# Changing a nanobody against a MarR family regulator

The target is a MarR family DNA-binding transcriptional regulator from Paraoerskovia marina.

Target sequence: MTTETTDAVGPHGGRTVDLLRALDEFARTQRDIGNRMAADLGLQRSTLTVLRILEREGSLPLGDLAAALRVDLSVASRHVNALVERGYVDREVCATDRRVRLLTLTGTGHATVRRISEVGAEIVAATFTSWTDTEIDDAVAVVTRVTEALQNA

Starting nanobody sequence: QVQLQESGGGLVQAGGSLRLSCAASGSISSFNYMGWYRQAPGKQRELLASIYGGGSTKYADSVKDRFTISRDNAKNTVYLQINSLKPEDTAVYYCNSLRVGAFGLPLDYWGQGTQVTVSS

Residues are numbered sequentially along each chain, without an antibody numbering scheme. The site on the target is mostly helical. It includes a nonpolar patch around I33, M37, I123 and V124, a charged stretch with R52, R56 and E57, and a neighbouring surface from S59 to R70.

All structures and outcomes here are computed, with each change judged from a predicted interface and nothing measured. Every step modifies the working design, the best sequence up to that point.

## Step 1: G53S and P106L

Q: Binder G53 in CDR2 grazes target A67, A68 and R70, while P106 in CDR3 rests against target R52. How do serine and leucine fare there?

A: They come out far behind in the prediction and are dropped. The variant cannot be placed reliably on the target, so contacts offer no explanation. Proline's rigidity may help shape CDR3.

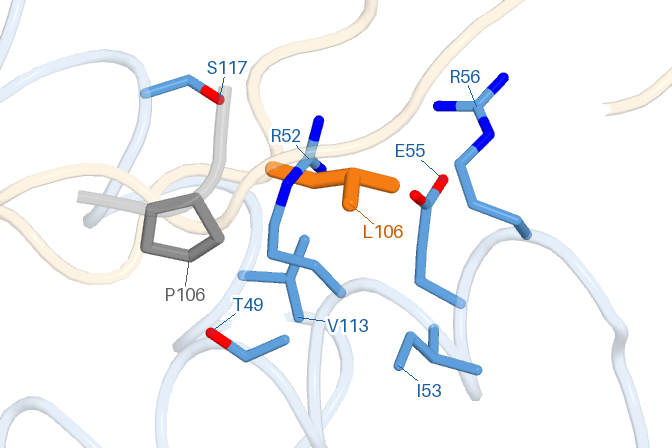
P106L laid onto the earlier pose near target R52 and R56, with the old side chain gray, the new one orange and target residues blue. These views use one predicted model apiece and draw its polar contacts as dashes; the text goes by what most predictions agree on, which may be fewer bonds.

## Step 2: L98E and P106S

Q: In CDR3, binder L98 lies against target R52 and I53, and binder P106 meets the same arginine. What happens when both become polar?

A: The pair is predicted to destabilize the complex and is not kept. E98 forms a salt bridge with target R56, but S106 only skims target R52, and binder Y52 loses its packing against target D64 and A67. The charge pair apparently cannot repay the lost packing.

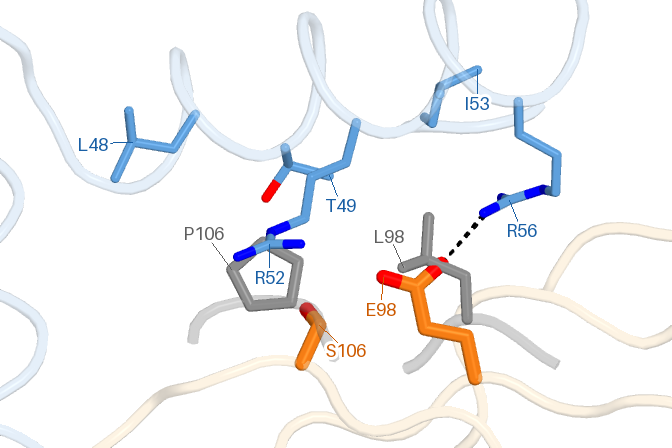
L98E and P106S beside target R52, I53 and R56.

## Step 3: S50E and L105R

Q: Binder S50 in CDR2 hydrogen-bonds to target E57, and L105 in CDR3 brushes target M37. What does adding charge at both positions do?

A: A large destabilization is predicted, and the starting sequence stays. No dependable binding arrangement emerges. Plausibly, the glutamate repels target E57, or the arginine sits poorly beside a nonpolar surface.

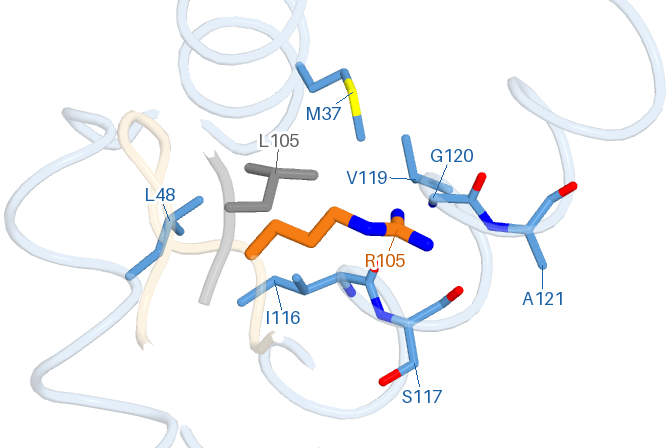
L105R laid onto the earlier pose near target M37, L48 and I116.

## Step 4: Y52K and L98F

Q: Binder Y52 in CDR2 hydrogen-bonds to target E57 and lies across target E57, L60, D64, A67 and A68. Binder L98 contacts target R52 and I53. How do lysine and phenylalanine compare?

A: They come out ahead in the prediction and enter the working design. The nanobody shifts, setting K52 against target E57, L60 and D64, and F98 against target R56 and E57. The backbone of binder G54 gains a hydrogen bond to target D64, while binder S50 and K58 lose their hydrogen bond and salt bridge to target E57. Lysine probably suits the acidic surroundings, and aromatic rings pair well with arginine, but neither change is tested alone.

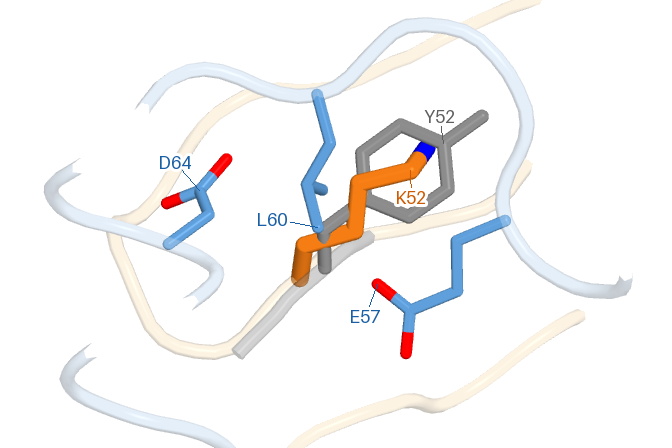
Y52K near target E57, L60 and D64, with the old binder laid onto the new pose.

## Step 5: Y33I and G53S

Q: Binder Y33 in CDR1 leans on target E57, and binder G53 now just reaches target D64 and A67. What follows from isoleucine and serine?

A: Together they are predicted to stabilize the complex, and both carry forward. Binder I33 still meets target E57, and S53 grazes target A67 and A68. Elsewhere, binder K52 gains a salt bridge to target E57, and binder Y37 and N96 gain hydrogen bonds to target R56. A smaller residue at 33 may let these polar groups settle. G53S is tolerated here, which casts some suspicion on P106L in step 1.

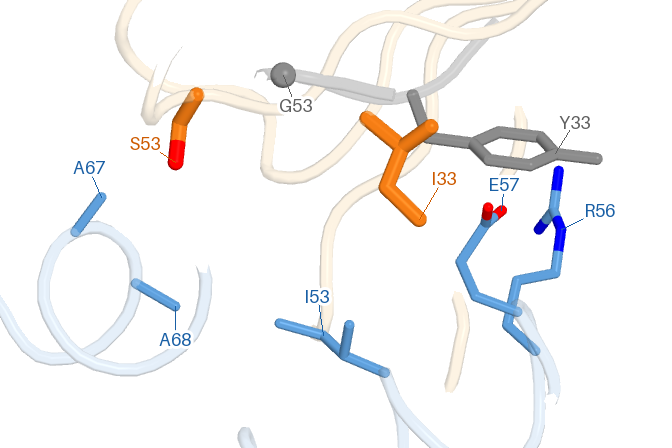
Y33I and G53S near target E57, A67 and A68.

## Step 6: S50E and F98D

Q: Binder S50 now has only faint contact with target E57, and binder F98 rests on target R56. What if both become acidic?

A: The variant falls far behind in the prediction and is discarded. Its placement is too uncertain to read contacts. Repulsion from target E57 would fit both attempts at S50E, though losing the ring may also matter.

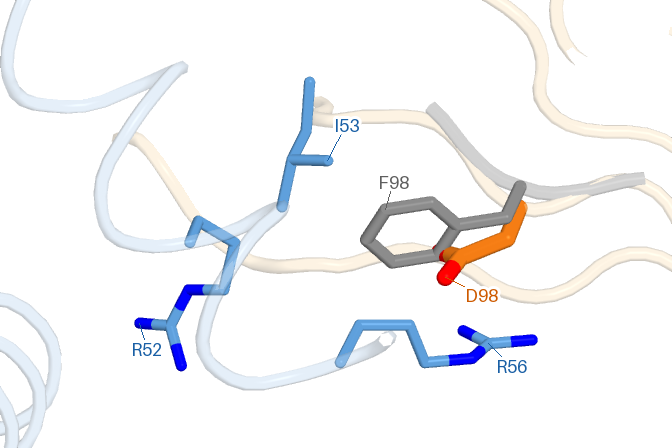
F98D laid onto the earlier pose near target R52, I53 and R56.

## Step 7: N32W and G104Y

Q: Binder N32 in CDR1 sits against target I53, and G104 in CDR3 hydrogen-bonds through its backbone to target R52. What do aromatic side chains do here?

A: The prediction is about level, and neither is adopted. Y104 keeps the backbone bond and reaches target G34, M37, R45 and L48. W32 finds no consistent partner, and binder V100 and F103 lose contact with target T49 and M37, respectively. Gains and losses may cancel.

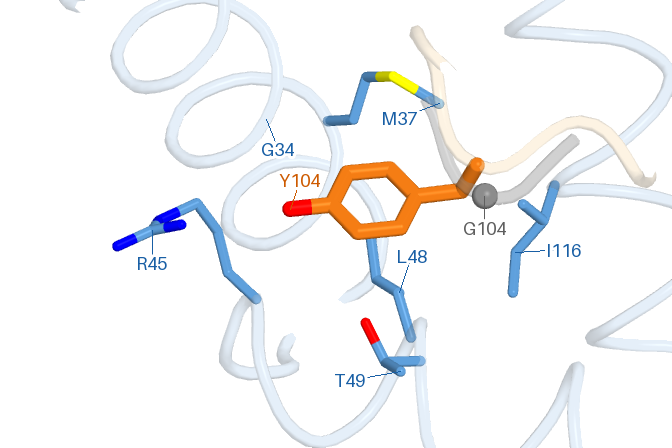
G104Y among target G34, M37, R45 and L48.

## Step 8: F98N and G104H

Q: Binder F98 lies against target R56, and the backbone of binder G104 bonds to target R52. How do asparagine and histidine fare?

A: They are predicted to destabilize the complex greatly and are dropped. N98 hydrogen-bonds to target R56, while H104 keeps the backbone bond and contacts target M37, L48 and I116. The nanobody moves, and binder Y37 loses its bond to target R56. The new hydrogen bonds may be a poor substitute for the ring at 98.

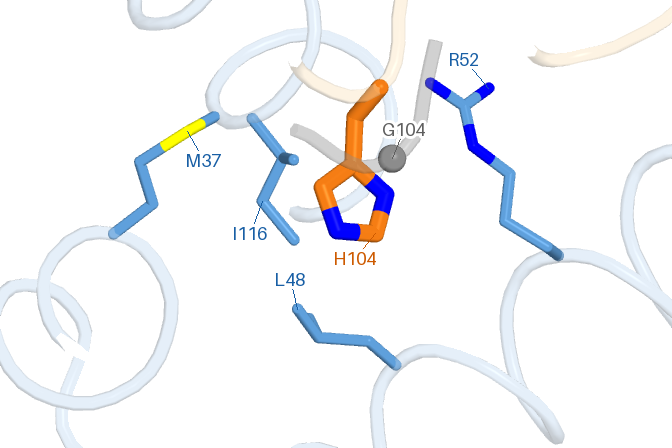
G104H beside target M37, L48, R52 and I116.

## Step 9: K52D and N96S

Q: Binder K52 forms a salt bridge with target E57 and also meets target L60 and D64. Binder N96 in CDR3 hydrogen-bonds to target R56. What comes of reversing the charge at 52 and shortening 96?

A: This pair lands far behind in the prediction and is set aside. D52 contacts target A67 and A68 but lies near the negative target D64, and S96 hardly reaches target R56. Repulsion and the lost polar bonds are likely costs.

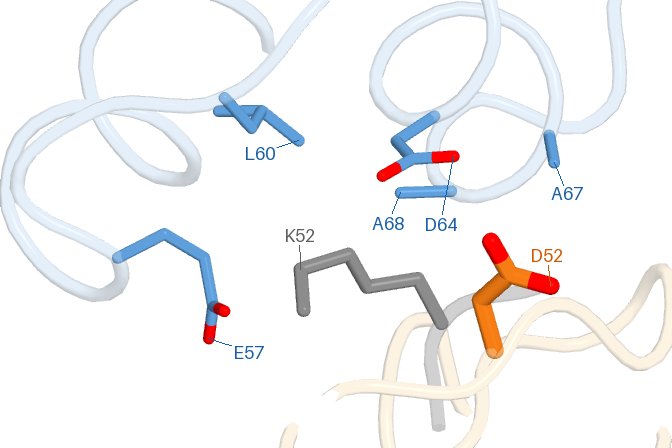
K52D near target E57, D64, A67 and A68.

## Step 10: F98L and A102I

Q: In CDR3, binder F98 contacts target R56 and binder A102 contacts target Q30. What do branched aliphatic side chains do?

A: The prediction shows a large destabilization, so the working design stands. L98 touches target R52 and R56, I102 stays on target Q30, and binder L105 leaves target S117. These modest differences hardly explain the size of the drop, which could reflect the missing ring or added bulk at 102.

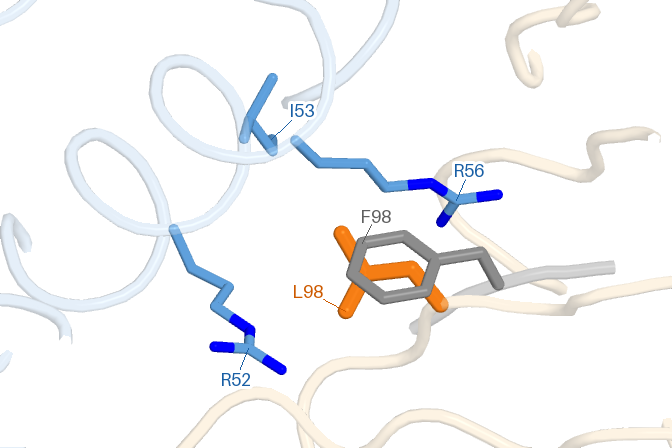
F98L beside target R52, I53 and R56.

## Step 11: S50P and F103V

Q: Binder S50 skims target E57, while F103 in CDR3 nestles against target I33, M37, I123 and V124. How do proline and valine compare?

A: They trail far behind in the prediction and are not kept. P50 still skims target E57, but V103 only brushes target I33 and M37, and binder L105 loses target S117 and G120. Valine may be too short for the patch, and proline may distort the start of CDR2.

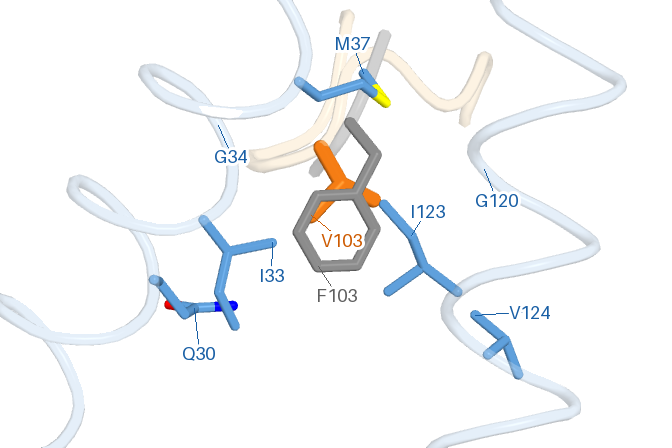
F103V facing target I33, M37, I123 and V124.

## Step 12: F103I

Q: What if binder F103, on that same nonpolar patch, becomes isoleucine with no other change?

A: Predicted stability is essentially unchanged, and phenylalanine stays. I103 contacts target Q30 and I33, giving up the rest of the patch. An aromatic ring therefore seems dispensable here, provided a nonpolar side chain makes firm contact.

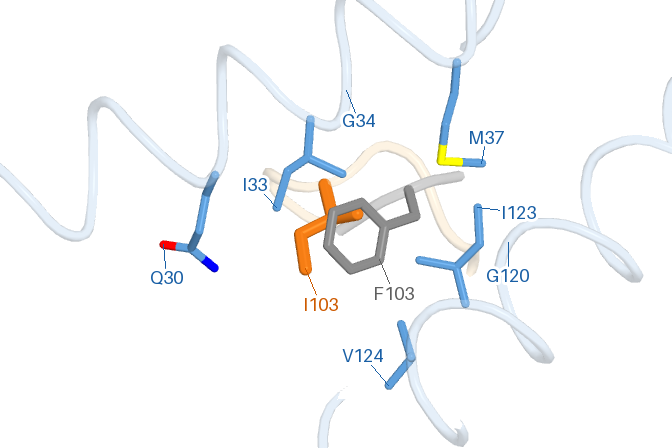
F103I near target Q30, I33 and M37.

## Step 13: G54S and F98L

Q: Binder G54 in CDR2 lightly touches target D64 and A67, and binder F98 sits on target R56. What happens with serine and leucine?

A: The variant comes out far behind in the prediction and is dropped. S54 grazes target A67, and L98 meets target R52, I53 and R56. The nanobody shifts, separating binder Y37, K52 and V100 from target R56, D64 and T49, respectively. F98L, shared with step 10, is the likelier cause.

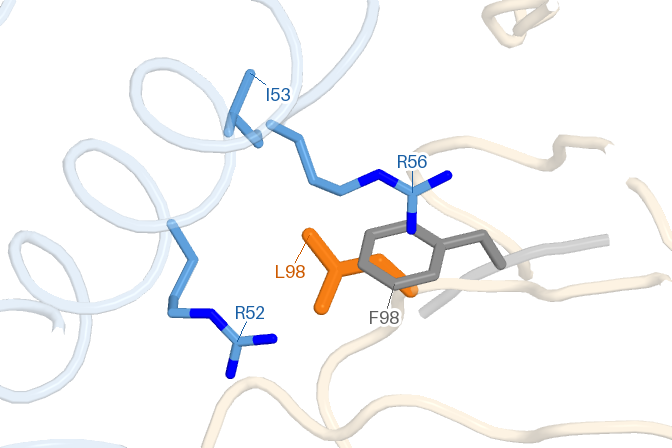
F98L with target R52, I53 and R56.

## Step 14: G26D and S29L

Q: In CDR1, binder G26 and S29 make glancing contact with target Q151 and R70, respectively. What do larger residues do there?

A: The prediction scarcely moves, and neither carries forward. D26 hydrogen-bonds to target Q151, while L29 remains at the fringe of target R70. A bond at the rim probably adds little because water competes for it.

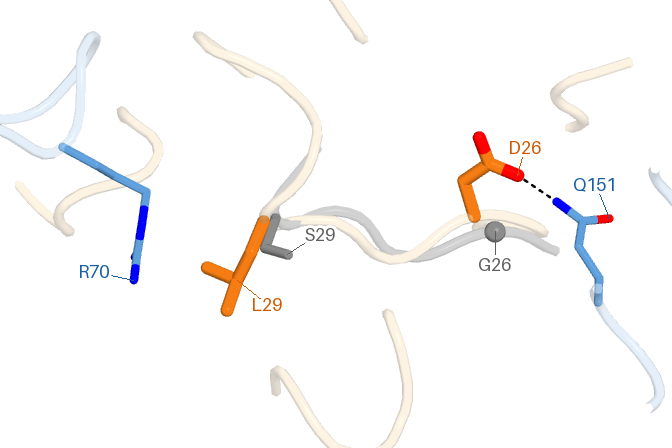
G26D and S29L near target Q151 and R70.

## Step 15: S56A and F98Q

Q: Binder S56 in CDR2 hydrogen-bonds to target D64, and binder F98 presses against target R56. How do alanine and glutamine fare?

A: They are predicted to destabilize the complex severely and are discarded. There is no trustworthy placement to inspect. Losing the serine hydroxyl, the ring or both could be responsible.

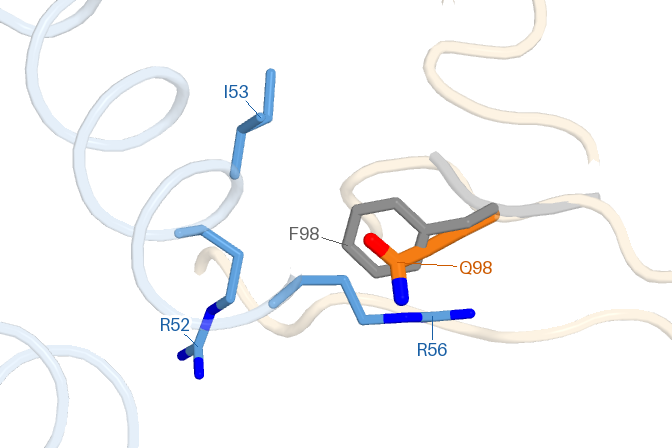
F98Q laid onto the earlier pose near target R52, I53 and R56.

## Step 16: G104F

Q: Binder G104 offers target R52 a backbone hydrogen bond. What does phenylalanine alone do here?

A: It comes out ahead in the prediction and joins the working design. F104 keeps the bond and settles against target G34, M37, R45 and L48. The added packing apparently outweighs losing the contacts of binder Y37 with target R56 and binder L105 with target S117. Tyrosine reaches the same residues in step 7, where N32W or its own hydroxyl may offset the benefit.

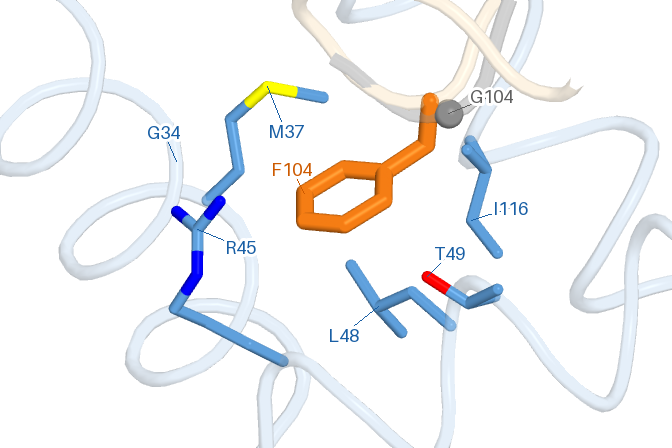
G104F among target G34, M37, R45 and L48.

## Step 17: F98L and V100I

Q: Binder F98 rests on target R56, and V100 in CDR3 lies against target T49 and R52. What follows from these nonpolar swaps?

A: A large destabilization is predicted, and both are rejected. L98 still meets target R56, but I100 retains only target R52. Binder N96 and D108 lose their hydrogen bond and salt bridge to target R56. The ring may hold that arginine in place for its other partners, though V100I could contribute.

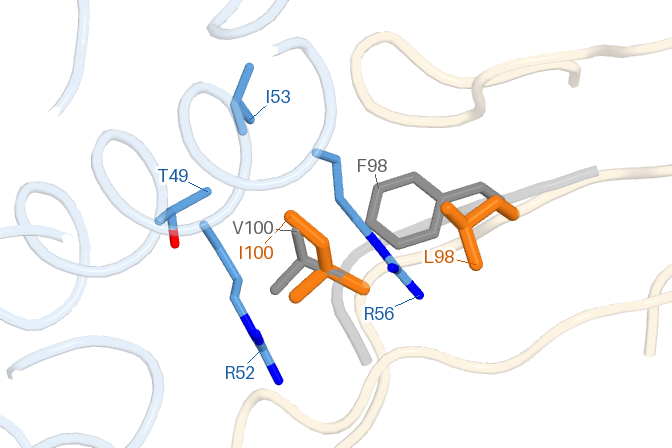
V100I and F98L near target T49, R52, I53 and R56.

## The resulting design

The best design is the one from step 16. It carries Y33I, Y52K, G53S, L98F and G104F and comes out far ahead of the start in the prediction, with moderate confidence in its modelled interface.

Final sequence: QVQLQESGGGLVQAGGSLRLSCAASGSISSFNIMGWYRQAPGKQRELLASIKSGGSTKYADSVKDRFTISRDNAKNTVYLQINSLKPEDTAVYYCNSFRVGAFFLPLDYWGQGTQVTVSS

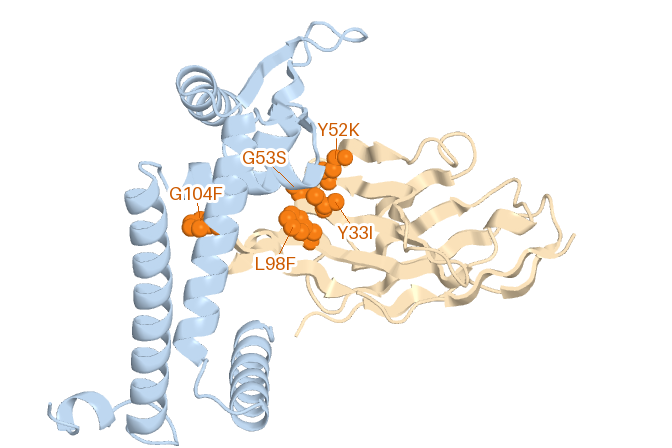
The whole final complex, with the target pale blue, the binder pale orange and the side chains that differ from the start as orange spheres.

## What this target wants from a binder

The predictions favor a CDR3 that covers the target's nonpolar surface. Phenylalanine at binder 104, against target M37 and L48, is the only gain shown by a lone change. At binder 103, phenylalanine and isoleucine serve about equally.

They also favor phenylalanine at binder 98 against target R56, supported by binder N96 and D108. Every replacement of F98 falls far behind, although each comes with a second change. In CDR2, the preferred design answers target E57 and D64 with a positive lysine at binder 52 and a serine hydroxyl at binder 56, and it benefits from binder I33 and S53 as a pair.

On the evidence of paired changes, the predictions argue against acidic residues at binder 50 or 52, a side chain as small as valine at 103, and replacing binder P106. The changes tried at rim positions 26 and 29 make little predicted difference.